# Fitting a helical minibinder to a CYTH domain protein

The starting design is a 70-residue minibinder that lays its first and third helices against a CYTH domain-containing protein from Eubacteriales, covering a patch made mostly of strands and loops.

Target sequence: MIEVEIKLPLFRRSVTERTLTAFGFKPGNLVKESDFYFTSDFHDFMKTDEALRIRTCDNFNTRETASFLTYKGAKLDTVSTTRKELETRIDDAETTREILISLGYKRLYPVTKLRQYYHKGMMTACVDQVEGLGSFLELEILVNTLEEKENALQSIEALLLDMGSSLRETTRKSYLAMLLSKGSPD

Starting design: MEEESAREFLRLLDRLVDDPNDAAAQQQAAELIFRRRDSPNFRPMRDHLVPEARRAVTRRIREIRARHDQ

Predicted complex (target, then binder):
């Protein structure tokens, strides 16, 4: 599974939400995502541009909690945050954390956000309020092959242009990287 | 109920991004956080505020708690 994704810093969160609705996106759930990232001395994900994460989602609409273990591979291009992604639901985030720590992984700085999902066809839009960073839009399409990646990215870019933005205004930095560097230049 | 409170918080957050010194938004955010203080999802909500607004809202929560505890 390949996640074709862009991340756009937002000045005004509510304007973006209205724009998504005007473009036919349907609102999904509002969730709190609590992300803990992991690395190790024997496999330094920060150096390899990979990610290992336990995510807990608290759903404000349904009042349910779900947790996930996620691996993300290094970025696959120079214009987006497209990555190989492996994700599975887990029953017990705390026990999973303890397993990783027992295996020699160490926990990095957490990333916590309020995320409003929006859906249109194959595209997911996430309007994020990220603790310590501010507001962002993520546009995402999941594909199975690198051949499909180009069409997915073209669809995302077309939407950005229609919204009055472009890939040039996006960032390739993860929220974790931003928090660790406090808005480091690139 | 939780959904409506989370949406109300996001609206107050937007106002406090526009003006961290908005006293009405500061008070409303403090009241919301205090009202929902027993919910784990609402305890850390003030951590999404810019530092200036966070300090003001934190102070107002303490004032609300003090009055409530009398």
């Amino acid at each position: 599974m390949i996640e074709v994704e862009i991340k756009l810093p937002l000045f005004r969160r509510s304007v973006t939400e209205r724009t998504l609705t005007a473009f036919g996106f349907k609102p999904g759930n509002l969730v709190k995502e609590s992300d803990f990232y992991f690395t190790s001395d024997f496999h330094d994900f920060m150096k390899t541009d990979e990610a290992l994460r336990i995510r807990t989602c608290d759903n404000f609409n349904t009042r349910e909690t779900a947790s996930f273990l996620t691996y993300k591979g290094a970025k696959l291009d120079t214009v987006s945050t497209t990555r190989k992604e492996l994700e599975t639901r887990i029953d017990d985030a705390e026990t999973t954390r303890e397993i990783l720590i027992s295996l020699g992984y160490k926990r990095l700085y957490p990333v916590t956000k309020l995320r409003q999902y929006y859906h249109k066809g194959m595209m997911t839009a996430c309007v994020d309020q990220v603790e310590g960073l501010g507001s962002f839009l993520e546009l995402e399409i999941l594909v199975n092959t690198l051949e499909e990646k180009e069409n997915a990215l073209q669809s995302i870019e077309a939407l950005l242009l229609d919204m009055g933005s472009s890939l040039r205004e996006t960032t390739r930095k993860s929220y974790l990287a931003m928090l660790l560097s406090k808005g480091s230049p690139d | 109920m939780e959904e409506e409170s989370a949406r109300e918080f996001l609206r107050l957050l937007d106002r406090l991004v526009d003006d961290p010194n908005d006293a009405a938004a500061q008070q409303q955010a403090a009241e919301l956080i205090f009202r929902r203080r027993d919910s784990p999802n609402f305890r850390p909500m003030r951590d999404h505020l810019v530092p200036e607004a966070r300090r003001a809202v934190t102070r107002r929560i303490r004032e609300i708690r003090a009055r409530h505890d009398q």

Along the binder's first helix, E3 and A6 rest on target F60, and E3 also hydrogen-bonds to target N61. Binder R7, F9, L10 and L13 cover the surface around target L30, L114 and Q129. Farther along, binder D14 and D18 form salt bridges with target R13 and R12, respectively. On the third helix, binder N41, F42 and M45 gather around target F60, while binder D47 and H48 lie against target E131.

Each design below adds one or two script-chosen replacements to the current lead, the best design up to that point. Structures and binding changes alike are computed rather than measured, reflecting how a structure prediction model rates each variant's interface.

## D14Y

With D14Y in the first helix, predicted affinity falls sharply. The aspartate forms a salt bridge with target R13, whereas the tyrosine design has no reliable placement on the target. A bulky, neutral ring cannot supply that charge pairing, which probably explains the loss. The starting design remains the current lead.

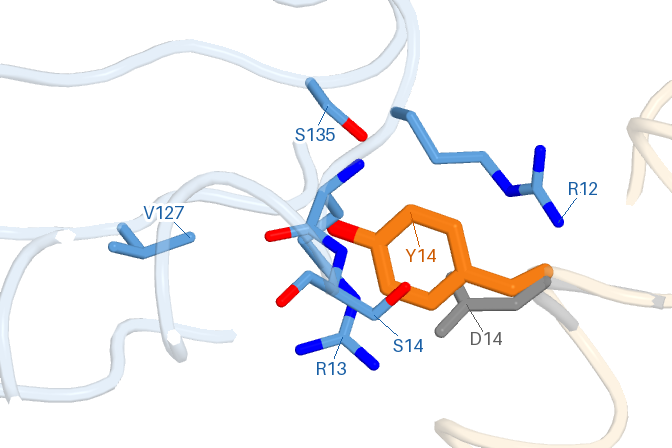
D14Y overlaid on the earlier design's pose, with the old side chain in gray, the new one in orange, and target residues including R12 and R13 in blue. In every panel, a dashed line is a polar contact in that particular model; the description keeps to bonds found in a majority of the models.

## L13K

L13K, one position away, lowers predicted affinity. The leucine sits against target Q129, and with lysine the model is unsure how the binder docks. The likely cost is putting a charge where the interface partly shields it from water. Leucine stays.

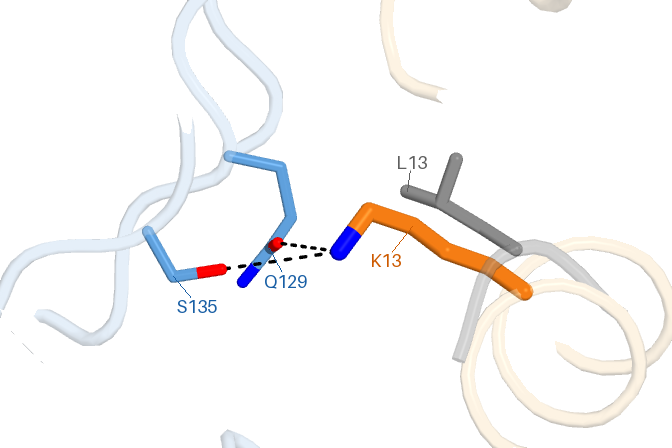
L13K beside target Q129 and S135.

## D47G

The third-helix replacement D47G brings a large fall in predicted affinity. The aspartate touches target E131, putting two negative charges close together, yet removing it leaves no dependable bound structure. The contacts do not explain this, although glycine's flexibility may loosen the helix. The current lead is unchanged.

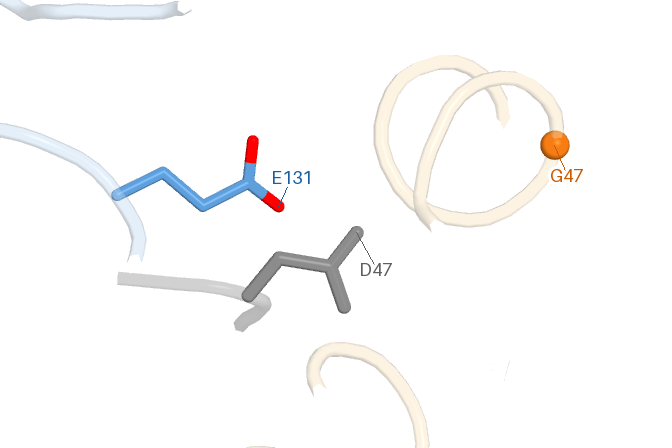
D47G overlaid on the earlier design's pose, next to target E131.

## E2Q/H48Y

Predicted affinity rises with E2Q/H48Y, which becomes the current lead. In the first helix, position 2 only grazes target F60 and R63 with either side chain. In the third, tyrosine keeps the histidine's contacts with target K113, L114, Q129 and E131, reaches target T112 and V130, and adds a backbone hydrogen bond to target Q129.

Elsewhere, binder L10 loses target L114, and binder M45 loses target F60. The larger ring's wider coverage is a plausible source of the gain, but this design alone cannot separate the two replacements.

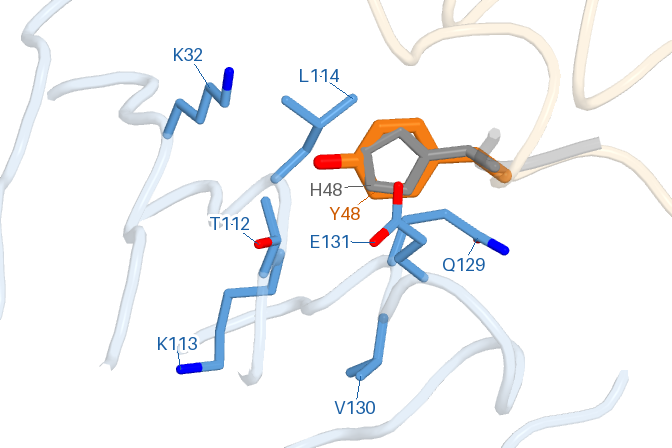
H48Y among target T112, K113, L114, Q129, V130 and E131.

## L10F

L10F, in the middle of the first helix, sends predicted affinity far below the current lead's. Leucine fits against target R13 and L30, while the phenylalanine design cannot be placed with confidence. A rigid ring may be too large for this space, and the replacement is dropped.

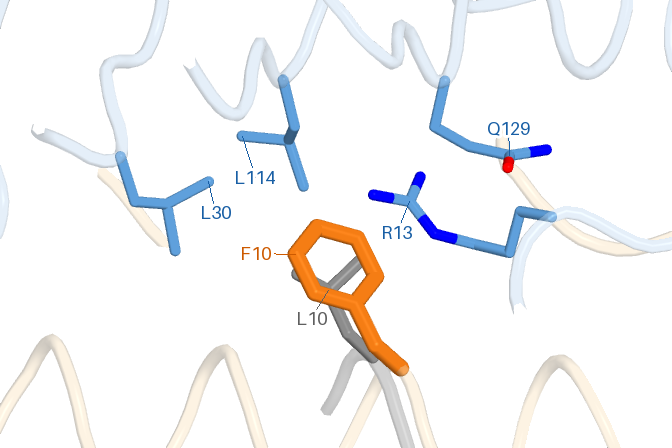
L10F surrounded by target R13, L30, L114 and Q129.

## D47G on the E2Q/H48Y design

Applied to the current lead, D47G raises predicted affinity and is carried forward. The close approach of like charges at target E131 disappears, and the glycine backbone hydrogen-bonds to the backbone of target G132. Binder V17 now meets target F11, and binder P44 meets target E131. At target K32, a backbone hydrogen bond from binder R43 appears as packing by binder N41 is lost.

The same replacement has opposite effects in two backgrounds. Perhaps binder Y48 holds the third helix firmly enough for glycine to allow a closer approach without unsettling it.

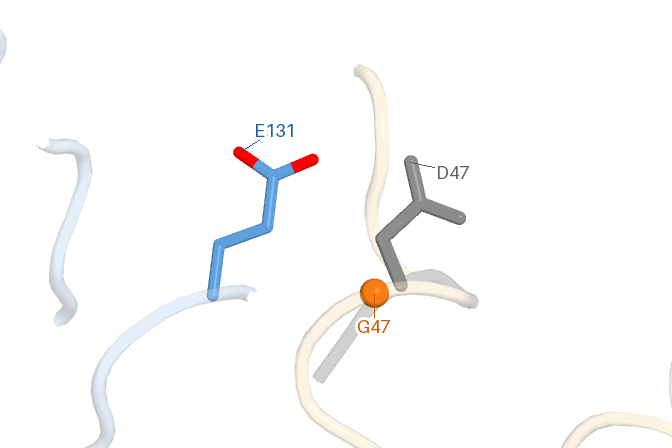
D47G next to target E131.

## F42N

F42N in the third helix cuts predicted affinity steeply. The phenylalanine lies against target F60, and the asparagine design has no clear binding position. A small polar amide is probably a poor substitute for contact between two aromatic rings, so the current lead keeps F42.

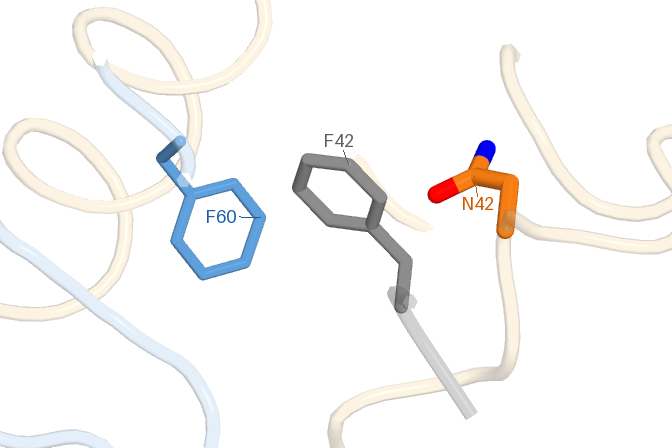
F42N overlaid on the earlier design's pose, beside target F60.

## Q2K

Predicted affinity falls a long way with Q2K, near the start of the first helix. Both side chains merely brush target F60 and R63, but other contacts shift. Binder V17 and P44 lose target F11 and E131, respectively, and the backbone hydrogen bond to target K32 passes from binder R43 to N41.

Repulsion between lysine and target R63 could contribute, though such light contact makes that uncertain. Glutamine stays.

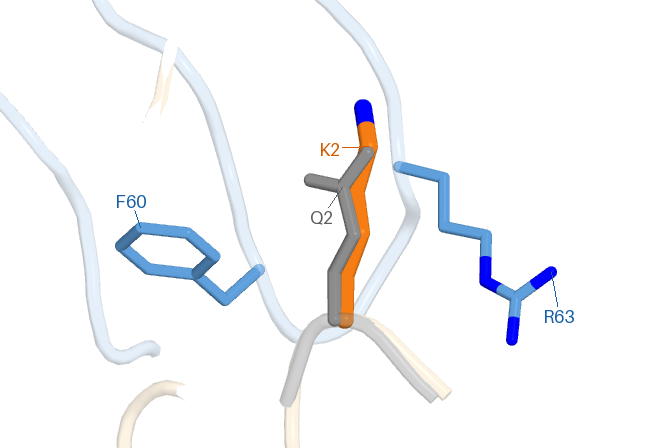
Q2K near target F60 and R63.

## L10F on the E2Q/D47G/H48Y design

L10F again causes a large fall in predicted affinity and is set aside. Leucine's packing against target R13 and L30 gives way to an uncertain docking. Seeing this in two backgrounds strengthens the inference that the ring fits poorly here.

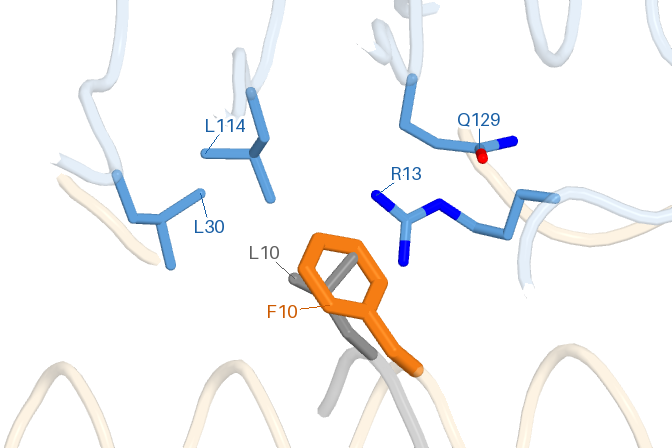
L10F with target R13, L30, L114 and Q129.

## F42I

With F42I, predicted affinity falls. Isoleucine hardly reaches target F60, the phenylalanine's packing partner. Binder V17 also leaves target F11, and binder P40 and R43 lose their backbone hydrogen bonds to target K32.

The fall is smaller than with asparagine, suggesting that hydrophobicity helps but that the ring's reach and flat face matter too. The current lead stands.

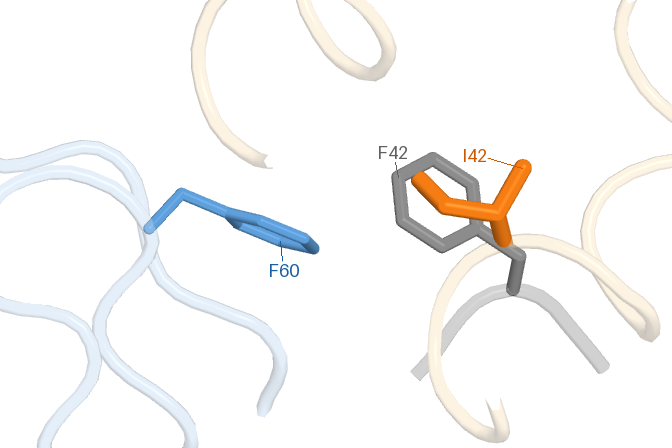
F42I beside target F60.

## Y48H

Restoring histidine with Y48H lowers predicted affinity sharply. Histidine still touches target K113, Q129 and E131 and hydrogen-bonds with Q129, but it lacks the tyrosine's contacts with target T112, L114 and V130. Binder R43 and P44 also lose their links to target K32 and E131.

This design isolates position 48 and supports keeping tyrosine in this background. Broad packing seems to matter more here than the extra hydrogen bond histidine makes to the target backbone.

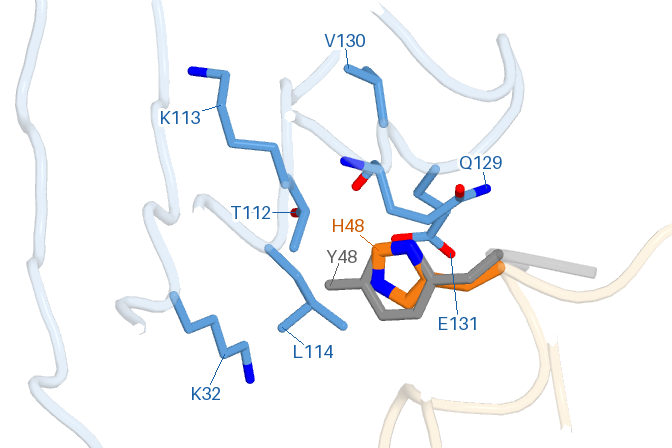
Y48H among target T112, K113, L114, Q129, V130 and E131.

## M1S

M1S, at the binder's N-terminus, lifts predicted affinity, and this design becomes the current lead. Methionine has no consistent target contact, and serine only skims target R63.

Binder Q2 now rests on target F60, binder L10 regains target L114, and binder N41 hydrogen-bonds to target K32. In exchange, binder F9, R43 and P44 lose contacts with target L114, K32 and E131, respectively. A small polar residue may help the start of the helix settle, since serine's own contact explains little.

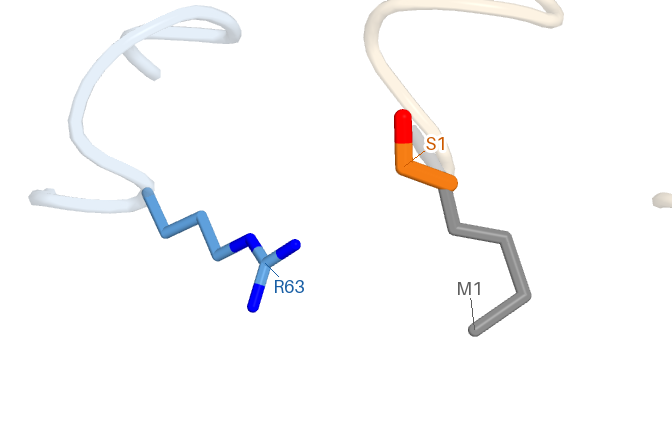
M1S near target R63.

## E3W/A6M

The first-helix pair E3W/A6M produces a steep fall in predicted affinity. Tryptophan keeps contact with target F60 and N61 and reaches target L30, but loses the glutamate's hydrogen bond to N61. Methionine extends beyond the alanine's partner, target F60, to target L30 and L114.

Binder R7 gains a salt bridge with target E17 but also approaches the like charge of target R13, and the contacts that binder Q2, L10 and N41 gained with M1S vanish. The added bulk may shift the helix, though neither replacement can be blamed alone. Neither is kept.

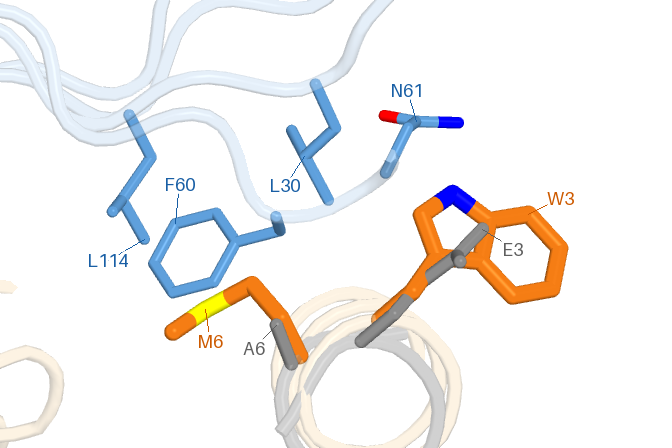
E3W/A6M against target L30, F60, N61 and L114.

## P44K

Predicted affinity drops heavily with P44K in the third helix. Proline nestles against target T112, whereas lysine only grazes target E131. Binder Q2, L10 and V17 lose contacts with target F60, L114 and F11, although binder F9 and Y48 pick up target L114 and T112.

Proline's compact ring may set a local shape that a long, charged chain cannot maintain. The current lead retains it.

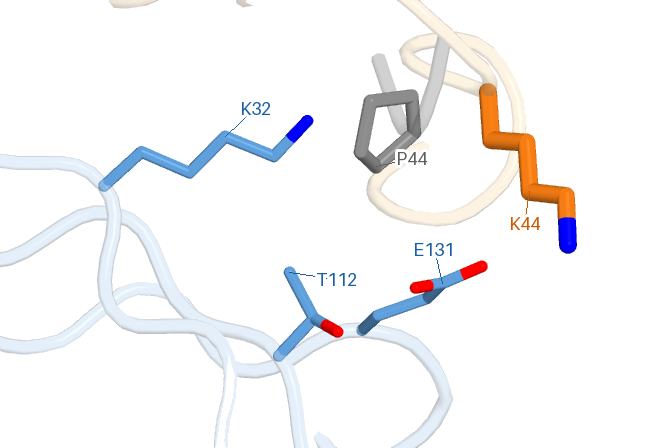
P44K near target K32, T112 and E131.

## R7N

R7N in the first helix reduces predicted affinity. Arginine lies along target L30 and hydrogen-bonds to target Q116. Asparagine scarcely meets the leucine and loses that bond, while binder E3 stops packing against target F60. Length appears important, because arginine offers both a nonpolar stem and a distant polar tip. It stays.

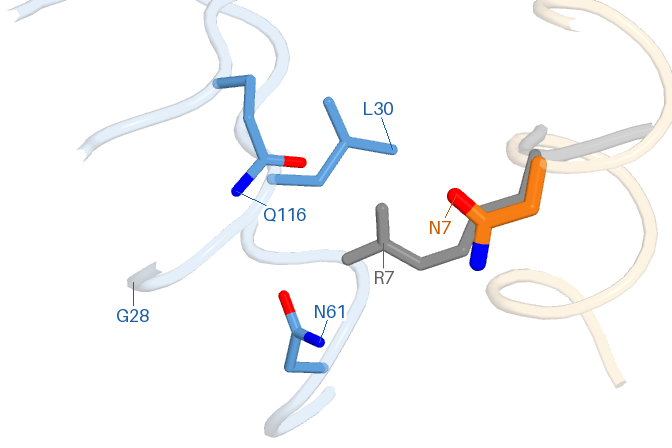
R7N with target G28, L30, N61 and Q116.

## E3D

E3D makes predicted affinity fall sharply. Glutamate packs against target F60 and N61 and hydrogen-bonds to the latter, while aspartate, one carbon shorter, barely reaches either. Binder Q2, N41 and P44 also lose contacts, as binder F9 and R43 regain theirs. Since the charge is the same, reach is the likely issue, and glutamate is retained.

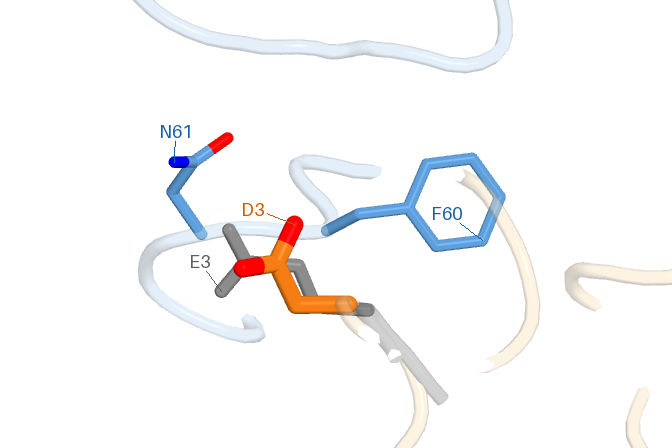
E3D beside target F60 and N61.

## L10Y/Y48F

Combining replacements on both helices, L10Y/Y48F lowers predicted affinity greatly. In the current lead, L10 contacts target R13, L30 and L114, and binder Y48 spans target K113, L114 and Q129 through E131. The new design has no trustworthy bound arrangement and is discarded.

Trouble with a ring at position 10 would match both L10F designs, but the effect of removing the hydroxyl at position 48 remains unknown.

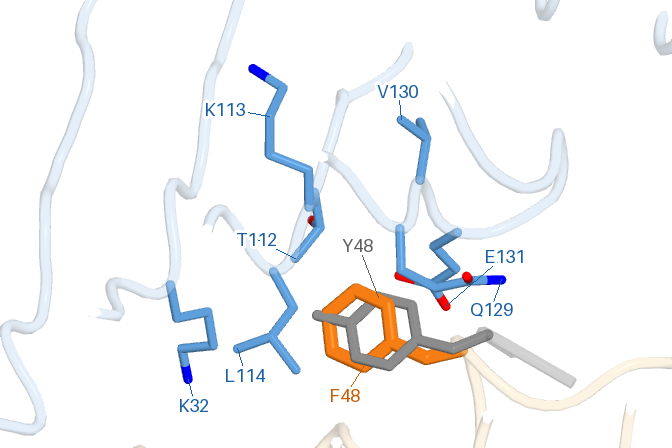
Y48F among target K113, L114, Q129, V130 and E131.

## E3I/F9M

Predicted affinity falls with the first-helix pair E3I/F9M, leaving the current lead in place. Isoleucine packs against target L30 and F60 but gives up the glutamate's contact and hydrogen bond with target N61. At binder position 9, phenylalanine has no stable target contact, and methionine just brushes target L114. The missing hydrogen bond fits the other position 3 results, although F9M may also contribute.

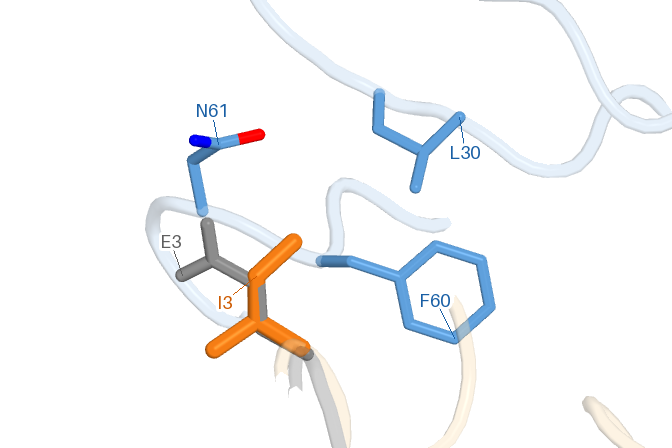
E3I beside target L30, F60 and N61.

## The best design: M1S/E2Q/D47G/H48Y

The top-ranked design carries M1S/E2Q/D47G/H48Y. Its predicted affinity is far above the starting design's, and its interface is modelled with confidence.

Final sequence: SQEESAREFLRLLDRLVDDPNDAAAQQQAAELIFRRRDSPNFRPMRGYLVPEARRAVTRRIREIRARHDQ

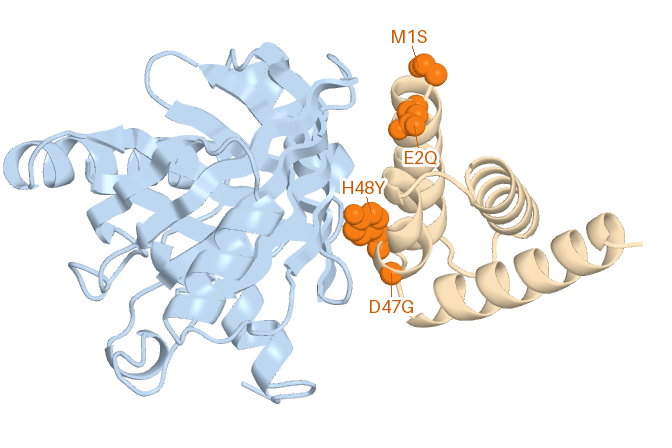
The whole final complex, with the target in pale blue, the binder in pale orange, and the side chains that differ from the start as orange spheres.

## What this target wants from a binder

On the binder's first helix, the predictions favor polar side chains with the reach or charge to meet their partners: glutamate at 3 for target N61, arginine at 7 for target L30 and Q116, and aspartate at 14 for target R13. Between them, leucines at 10 and 13 cover target L30, L114 and Q129. Serine and glutamine suit the binder's first two positions.

On the third helix, they favor phenylalanine at 42 against target F60, proline at 44 against target T112, and tyrosine at 48 across the strands carrying target L114 and Q129. Glycine at 47 offers a backbone hydrogen bond to target G132, but helps here only once E2Q/H48Y is present.

The predictions argue against aromatic rings at binder positions 10 and 14, lysine at 2, 13 or 44, and smaller side chains at 3, 7, 42 or 48 that give up contact with the target.